Q: What is the target?

A: It is a cupin domain-containing protein, and the sequence here may be just one domain of it. The site combines hydrophobic side chains on strands with histidines and charged residues in nearby loops.

Q: The target sequence is: MGKTGPDDDRGGDFSPVTAPQRAGERSVFACVSEVRPYRLMQGIVARAVHGEHVTVSVVDLEANLSMPEHRHLNEQVGVVLRGELTFTIGGETRRRRAGDMWVIPPGVPHHVVVGAEGCTVVESFAPPRTDWEDLERLEPGAGAWPG

The starting design, a 74-residue minibinder, is: LSLKLLSFLNFVLEQSKSQEVIDIAEKFFEQNKNDEKYDKMTLTDIAEEVAEFAKSQGKAYLAESVMKVLAGLI

How do they meet?

A: All structures and outcomes here are computed rather than measured, with each effect judged by comparing predicted interfaces. The binder's terminal Leu73 and Ile74 lie against a patch that includes target Leu40, Val59, Met67 and Phe125. Binder residues 42 to 48 follow the target loop from Pro68 to Arg71, while binder Phe11 rests on target Met41 and Pro68.

Q: Trial 1 makes F53Y and G72P in the binder. What happens?

A: Predicted binding is improved, and this becomes the parent sequence, on which further changes are made. Gly72 only grazes the target, whereas Pro72 packs against target Leu40 and Leu135, although binder Ala71 loses its contact with Leu135. Position 53, in helix 4, has no lasting target contact with either residue. Proline may fill space and stiffen the terminal loop, but this trial cannot separate the changes.

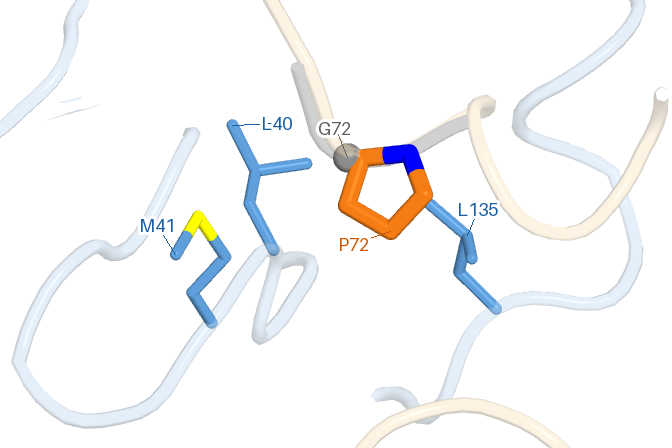
G72P is shown near target Leu40, Met41 and Leu135, with the old residue gray, the new one orange and target residues blue. Here and below, any dashes link polar atoms that lie close in one sampled model; the discussion ignores those that don't recur across predictions.

Q: What does E48Y do in trial 2?

A: It is predicted to weaken binding greatly. Glu48, in helix 4, forms a salt bridge with target Arg71, and with tyrosine the binder has no reliable placement. The bulky ring may be hard to accommodate there. The parent sequence stays.

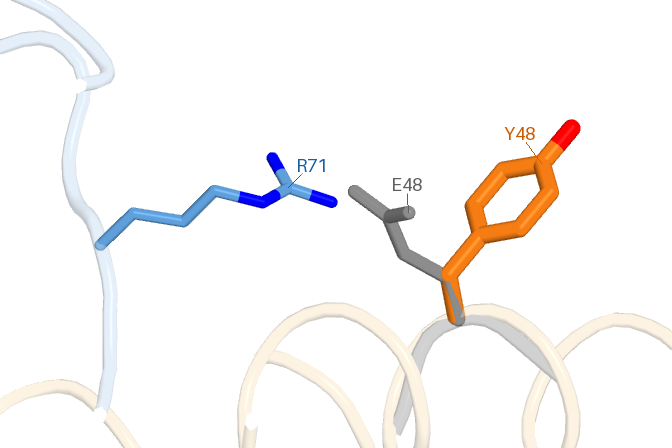
E48Y is overlaid on the parent's pose beside target Arg71.

Q: And I74T in trial 3?

A: Predicted affinity falls sharply. Ile74 nestles among target Leu40, Val59, Met67, Phe125 and Trp132, while its backbone hydrogen-bonds to target His70 and His110. The variant cannot be placed with confidence. Threonine is probably too small and polar for this hydrophobic pocket.

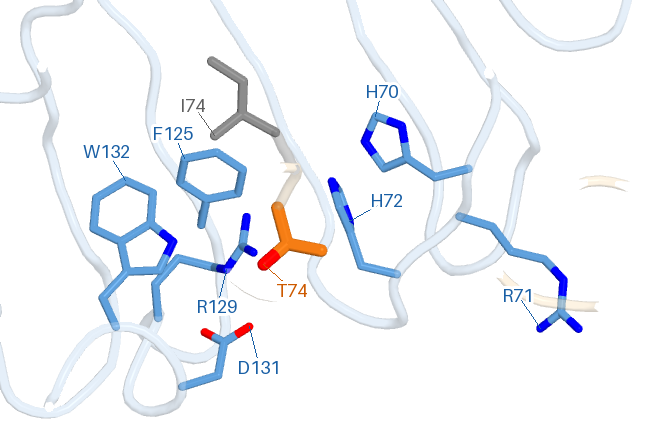
I74T is overlaid on the parent's pose near target His70, Phe125 and Trp132.

Q: Trial 4 combines F11K and L73N. How does it fare?

A: It is expected to be a much weaker binder. In the parent sequence, Phe11 of helix 1 leans on target Met41, and Leu73 on target Met67, Pro68 and His70. No dependable complex emerges for the variant. Both changes put polar groups where hydrophobic ones pack, so either could be responsible.

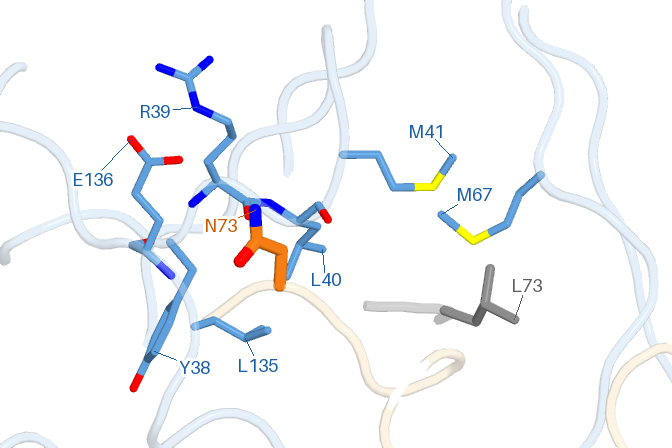
L73N is overlaid on the parent's pose with target Leu40, Met41 and Met67.

Q: What about L43A in trial 5?

A: Predicted binding is essentially unchanged, and Leu43 stays. At this helix 4 position, alanine gives up the packing against target Pro68 but keeps the backbone hydrogen bond to target Glu69. That bond needs no particular side chain, and leucine's packing seems to add little.

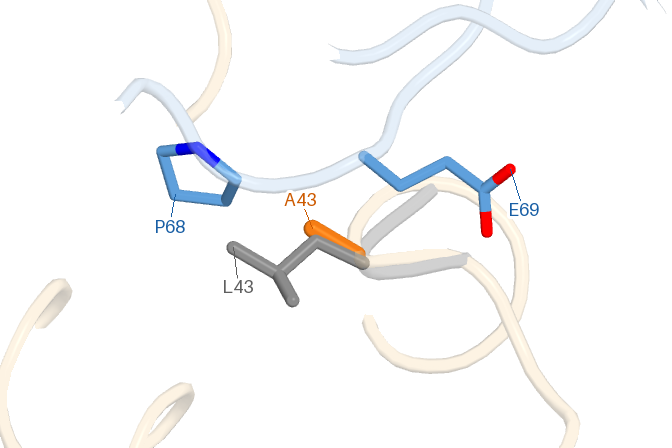
L43A is shown beside target Pro68 and Glu69.

Q: Trial 6 makes V66T. What is the result?

A: Predicted affinity holds about level, and the change is not kept. Neither valine nor the similarly shaped threonine makes steady contact with the target from this spot in helix 5.

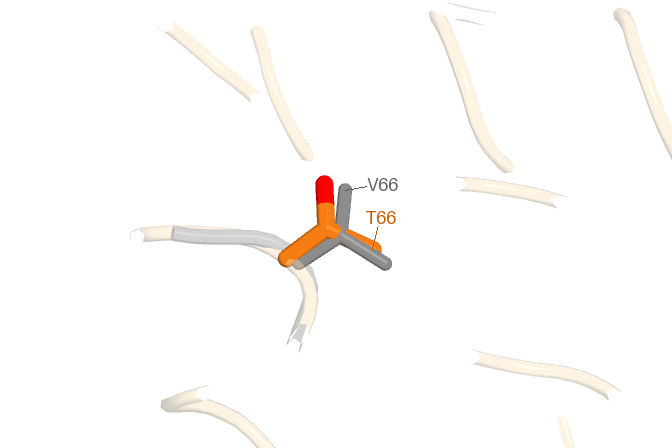
V66T is shown with no target residue near enough to draw.

Q: How does E48Q fare in trial 7?

A: It leaves predicted binding about the same, so Glu48 remains. Glutamine loses the salt bridge to target Arg71 and gains no lasting contact. The bridge therefore looks dispensable, which suggests that tyrosine's problem is its size or shape more than the missing charge.

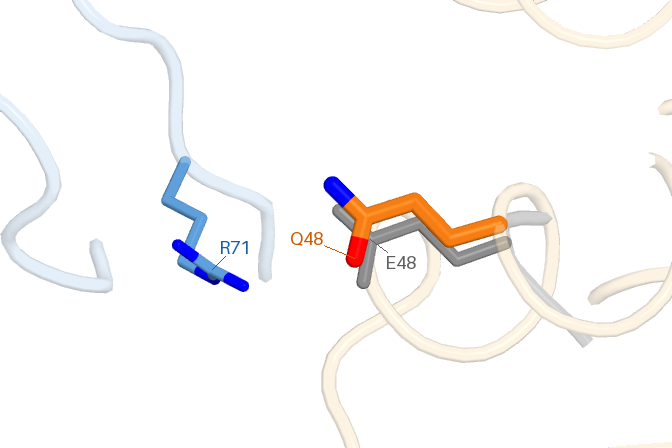
E48Q is shown beside target Arg71.

Q: Trial 8 pairs T44I with L70K. What follows?

A: Predicted binding is greatly reduced. Thr44 lies against target Arg71 and hydrogen-bonds to its backbone, while Leu70, in helix 5, has no steady target contact. The variant's placement is uncertain. Isoleucine lacks the hydroxyl for that bond, and lysine might disturb the binder's own packing, but their effects cannot be told apart.

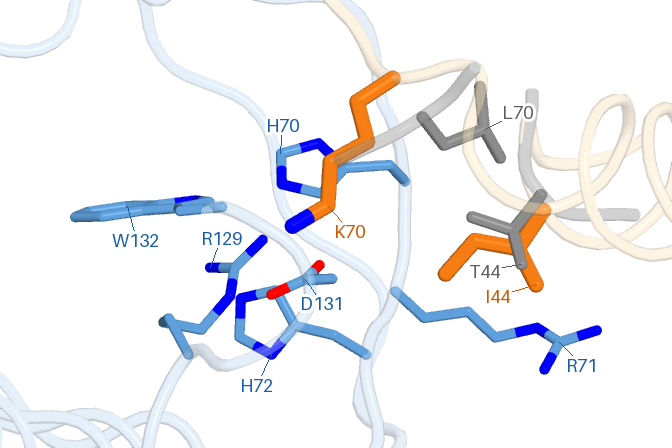
T44I and L70K are overlaid on the parent's pose near target His70, Arg71 and Arg129.

Q: Trial 9 changes the binder's own Met41, with M41I. What happens?

A: Predicted affinity falls. This loop methionine only brushes target Glu69, and isoleucine makes no persistent contact. So small a difference does not readily explain the loss.

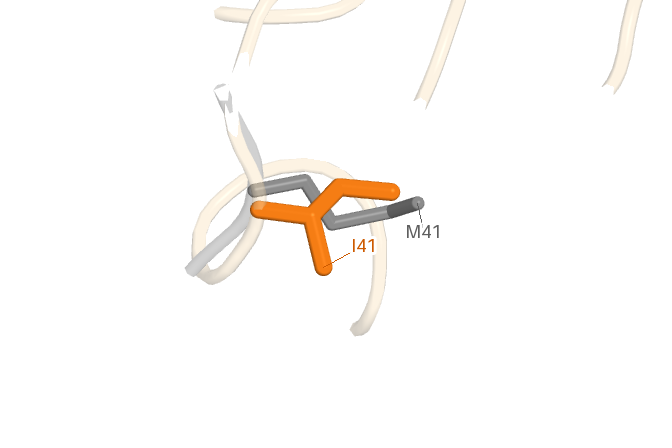
The binder's M41I is shown with no target residue within drawing range.

Q: And Q15F with A71L in trial 10?

A: Together they are predicted to weaken binding substantially. Gln15 hardly reaches target Leu40 and Met41 in the parent sequence, whereas Phe15 packs against that methionine. Leu71 keeps alanine's backbone hydrogen bonds to target Arg129 and Trp132 and its contact with Asp131, and also reaches target Leu135. The contacts do not account for the result, and they show that added packing need not help.

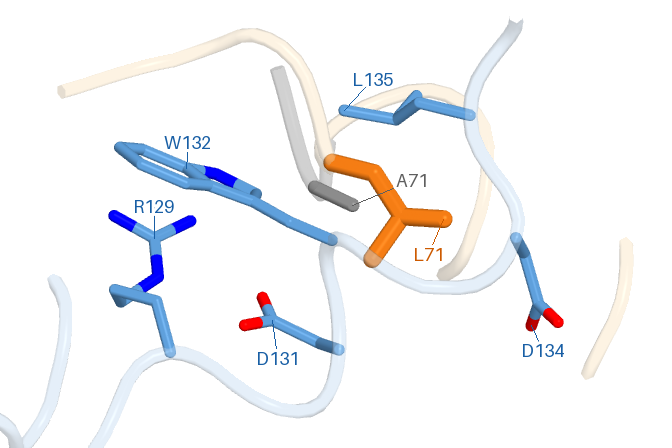
A71L is shown among target Arg129, Asp131, Trp132 and Leu135.

Q: What does P72L do in trial 11?

A: Predicted binding is reduced. Leucine still touches target Leu40 but trades Leu135 for target Met41, with which it also forms a backbone hydrogen bond. Binder Ile74 gains a backbone bond to target His72 as well. Since these gains do not compensate, proline's rigidity or its particular fit may be what matters.

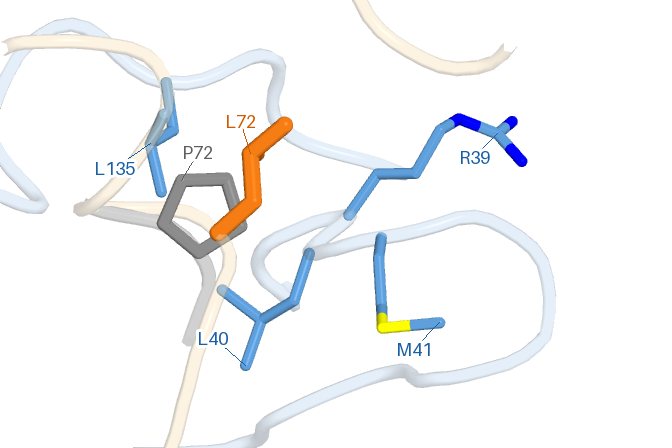
P72L is shown near target Leu40, Met41 and Leu135.

Q: Trial 12 makes L43F. How does it compare?

A: Predicted affinity rises, and Phe43 joins the parent sequence. Like leucine, it rests on target Pro68 and keeps the backbone bond to Glu69, while binder Thr42 loses a contact with target His70. No new partner explains the gain, but aromatic rings often stack well on proline, which could give phenylalanine an advantage over both leucine and alanine.

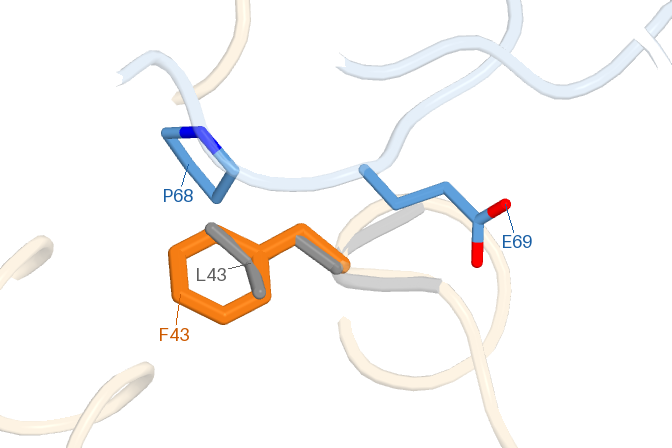
L43F is shown beside target Pro68 and Glu69.

Q: What about Q15V in trial 13?

A: Predicted binding is roughly unchanged, and Gln15 stays. Its faint contacts with target Leu40 and Met41 disappear with valine. Elsewhere, binder Glu14 gains a hydrogen bond to the backbone of target Gln42, and binder Pro72 loses touch with target Leu135. These shifts may offset each other.

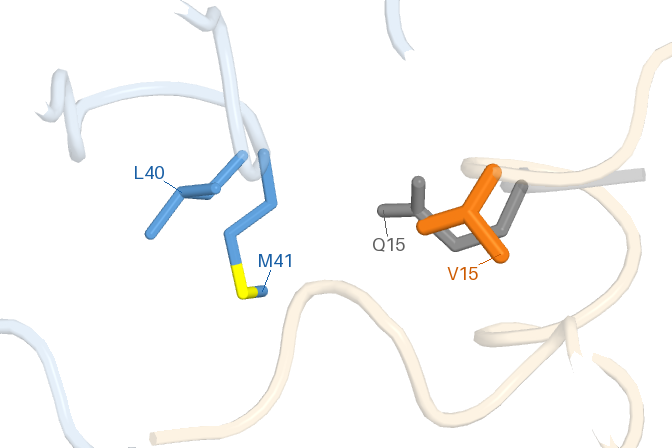
Q15V is shown near target Leu40 and Met41.

Q: Trial 14 introduces D45P. What is the effect?

A: The variant is expected to be a far weaker binder. Asp45 forms a salt bridge with target Arg71, and with proline no convincing bound arrangement appears. Proline removes the charge and also constrains the backbone early in helix 4, so either effect could contribute.

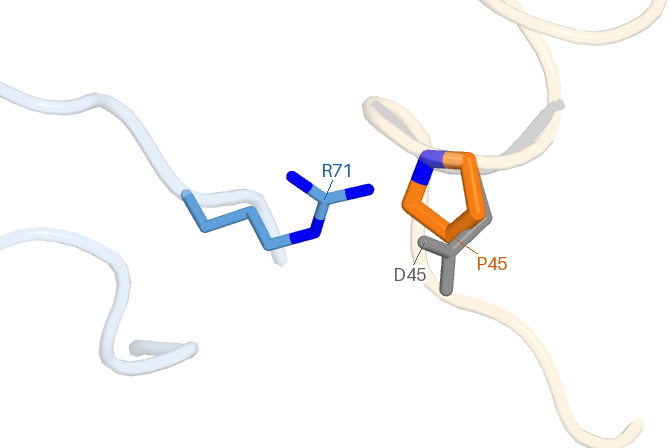
D45P is overlaid on the parent's pose beside target Arg71.

Q: And L70E in trial 15?

A: It is predicted to weaken binding. Leu70 now skims target Arg129, and glutamate only skims Arg71 and Arg129, forming no salt bridge. The contacts say little, though a charge here may unsettle the binder's own hydrophobic packing.

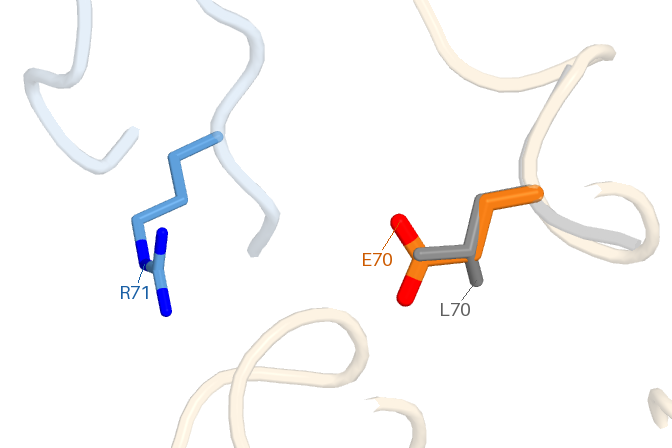
L70E is shown near target Arg71.

Q: Trial 16 combines F11M and E48Q. What happens?

A: Predicted affinity falls steeply. Phe11's packing against target Met41 dwindles to a light touch with methionine, and Gln48 again loses the bridge to target Arg71. Because E48Q alone makes little difference in an earlier parent sequence, F11M is the likelier cause, although a combined effect remains possible.

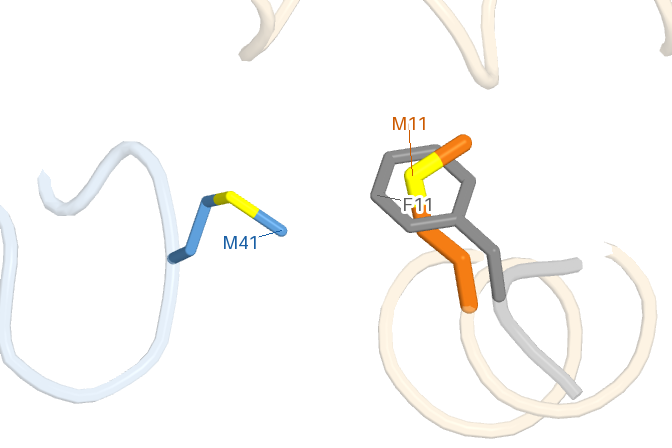
F11M is shown beside target Met41.

Q: How do A71P and L73E fare in trial 17?

A: Predicted binding is severely reduced. The backbone of Ala71 hydrogen-bonds to target Arg129 and Trp132, and Leu73 covers target Met67, Pro68 and His70. The variant has no trustworthy placement. Proline could distort the end of helix 5, and glutamate would bring charge onto a largely nonpolar surface, but neither change is tested alone.

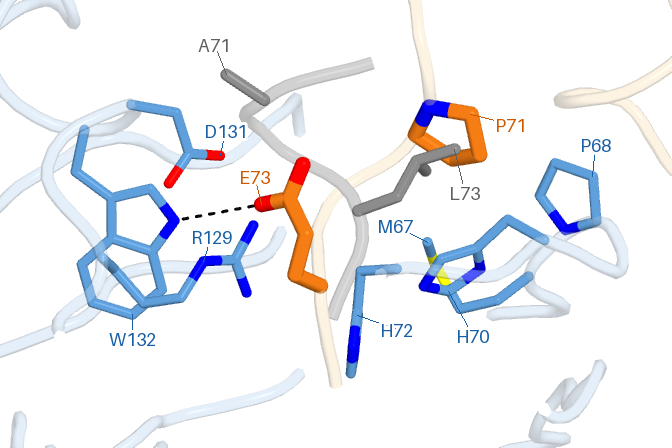
A71P and L73E are overlaid on the parent's pose near target Met67, Pro68, His70, Arg129 and Trp132.

Q: What does K68A do in trial 18?

A: Predicted affinity barely moves, and Lys68 is retained. Alanine removes the salt bridge from helix 5 to target Asp134 and makes no lasting contact. Water may compete for those charges enough that pairing them adds little.

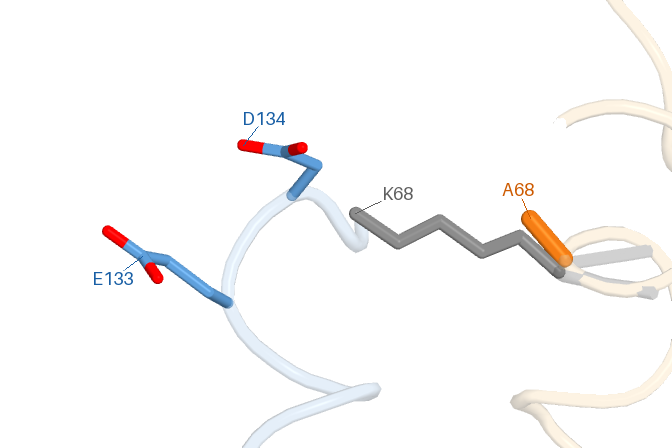
K68A is shown near target Glu133 and Asp134.

Q: Which design comes out best overall?

A: The design from trial 12, carrying L43F, F53Y and G72P. It is expected to be a stronger binder than the start, and its interface is predicted with confidence.

Its sequence is: LSLKLLSFLNFVLEQSKSQEVIDIAEKFFEQNKNDEKYDKMTFTDIAEEVAEYAKSQGKAYLAESVMKVLAPLI

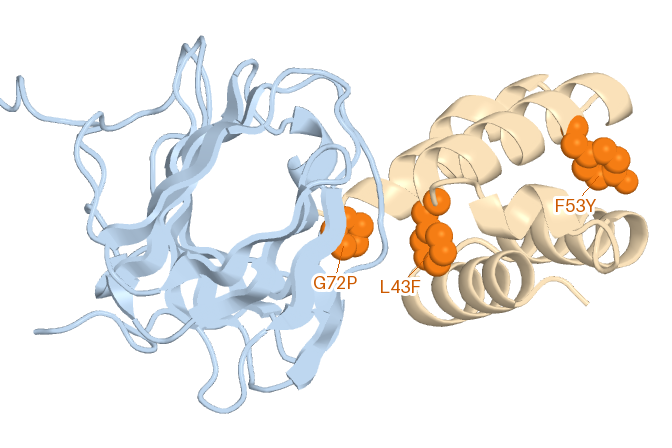
The whole final complex is shown with the target pale blue, the binder pale orange and the side chains that differ from the start as orange spheres.

Q: What does this target want from a binder?

A: The predictions favor a hydrophobic binder tail, with Ile74 in the pocket around target Val59 and Phe125, Pro72 against target Leu40 and Leu135, and probably Leu73 over target Met67. They also favor an aromatic ring at binder position 43, on target Pro68, and probably at position 11, on target Met41. Backbone hydrogen bonds from binder positions 43, 71, 73 and 74 accompany this packing.

In the binder, a small Ala71 and a hydroxyl-bearing Thr44 look worth keeping, though the evidence comes from paired changes. So does Asp45, which is compared only with proline. The salt bridges from Glu48 and Lys68 each appear dispensable, and positions 15 and 66 tolerate the changes tried.

The predictions disfavor polar replacements in the hydrophobic tail, tyrosine at binder position 48, proline at 45, charge at 70 and isoleucine at 41. Those last two positions scarcely meet the target, so a residue with little contact is not automatically free to change.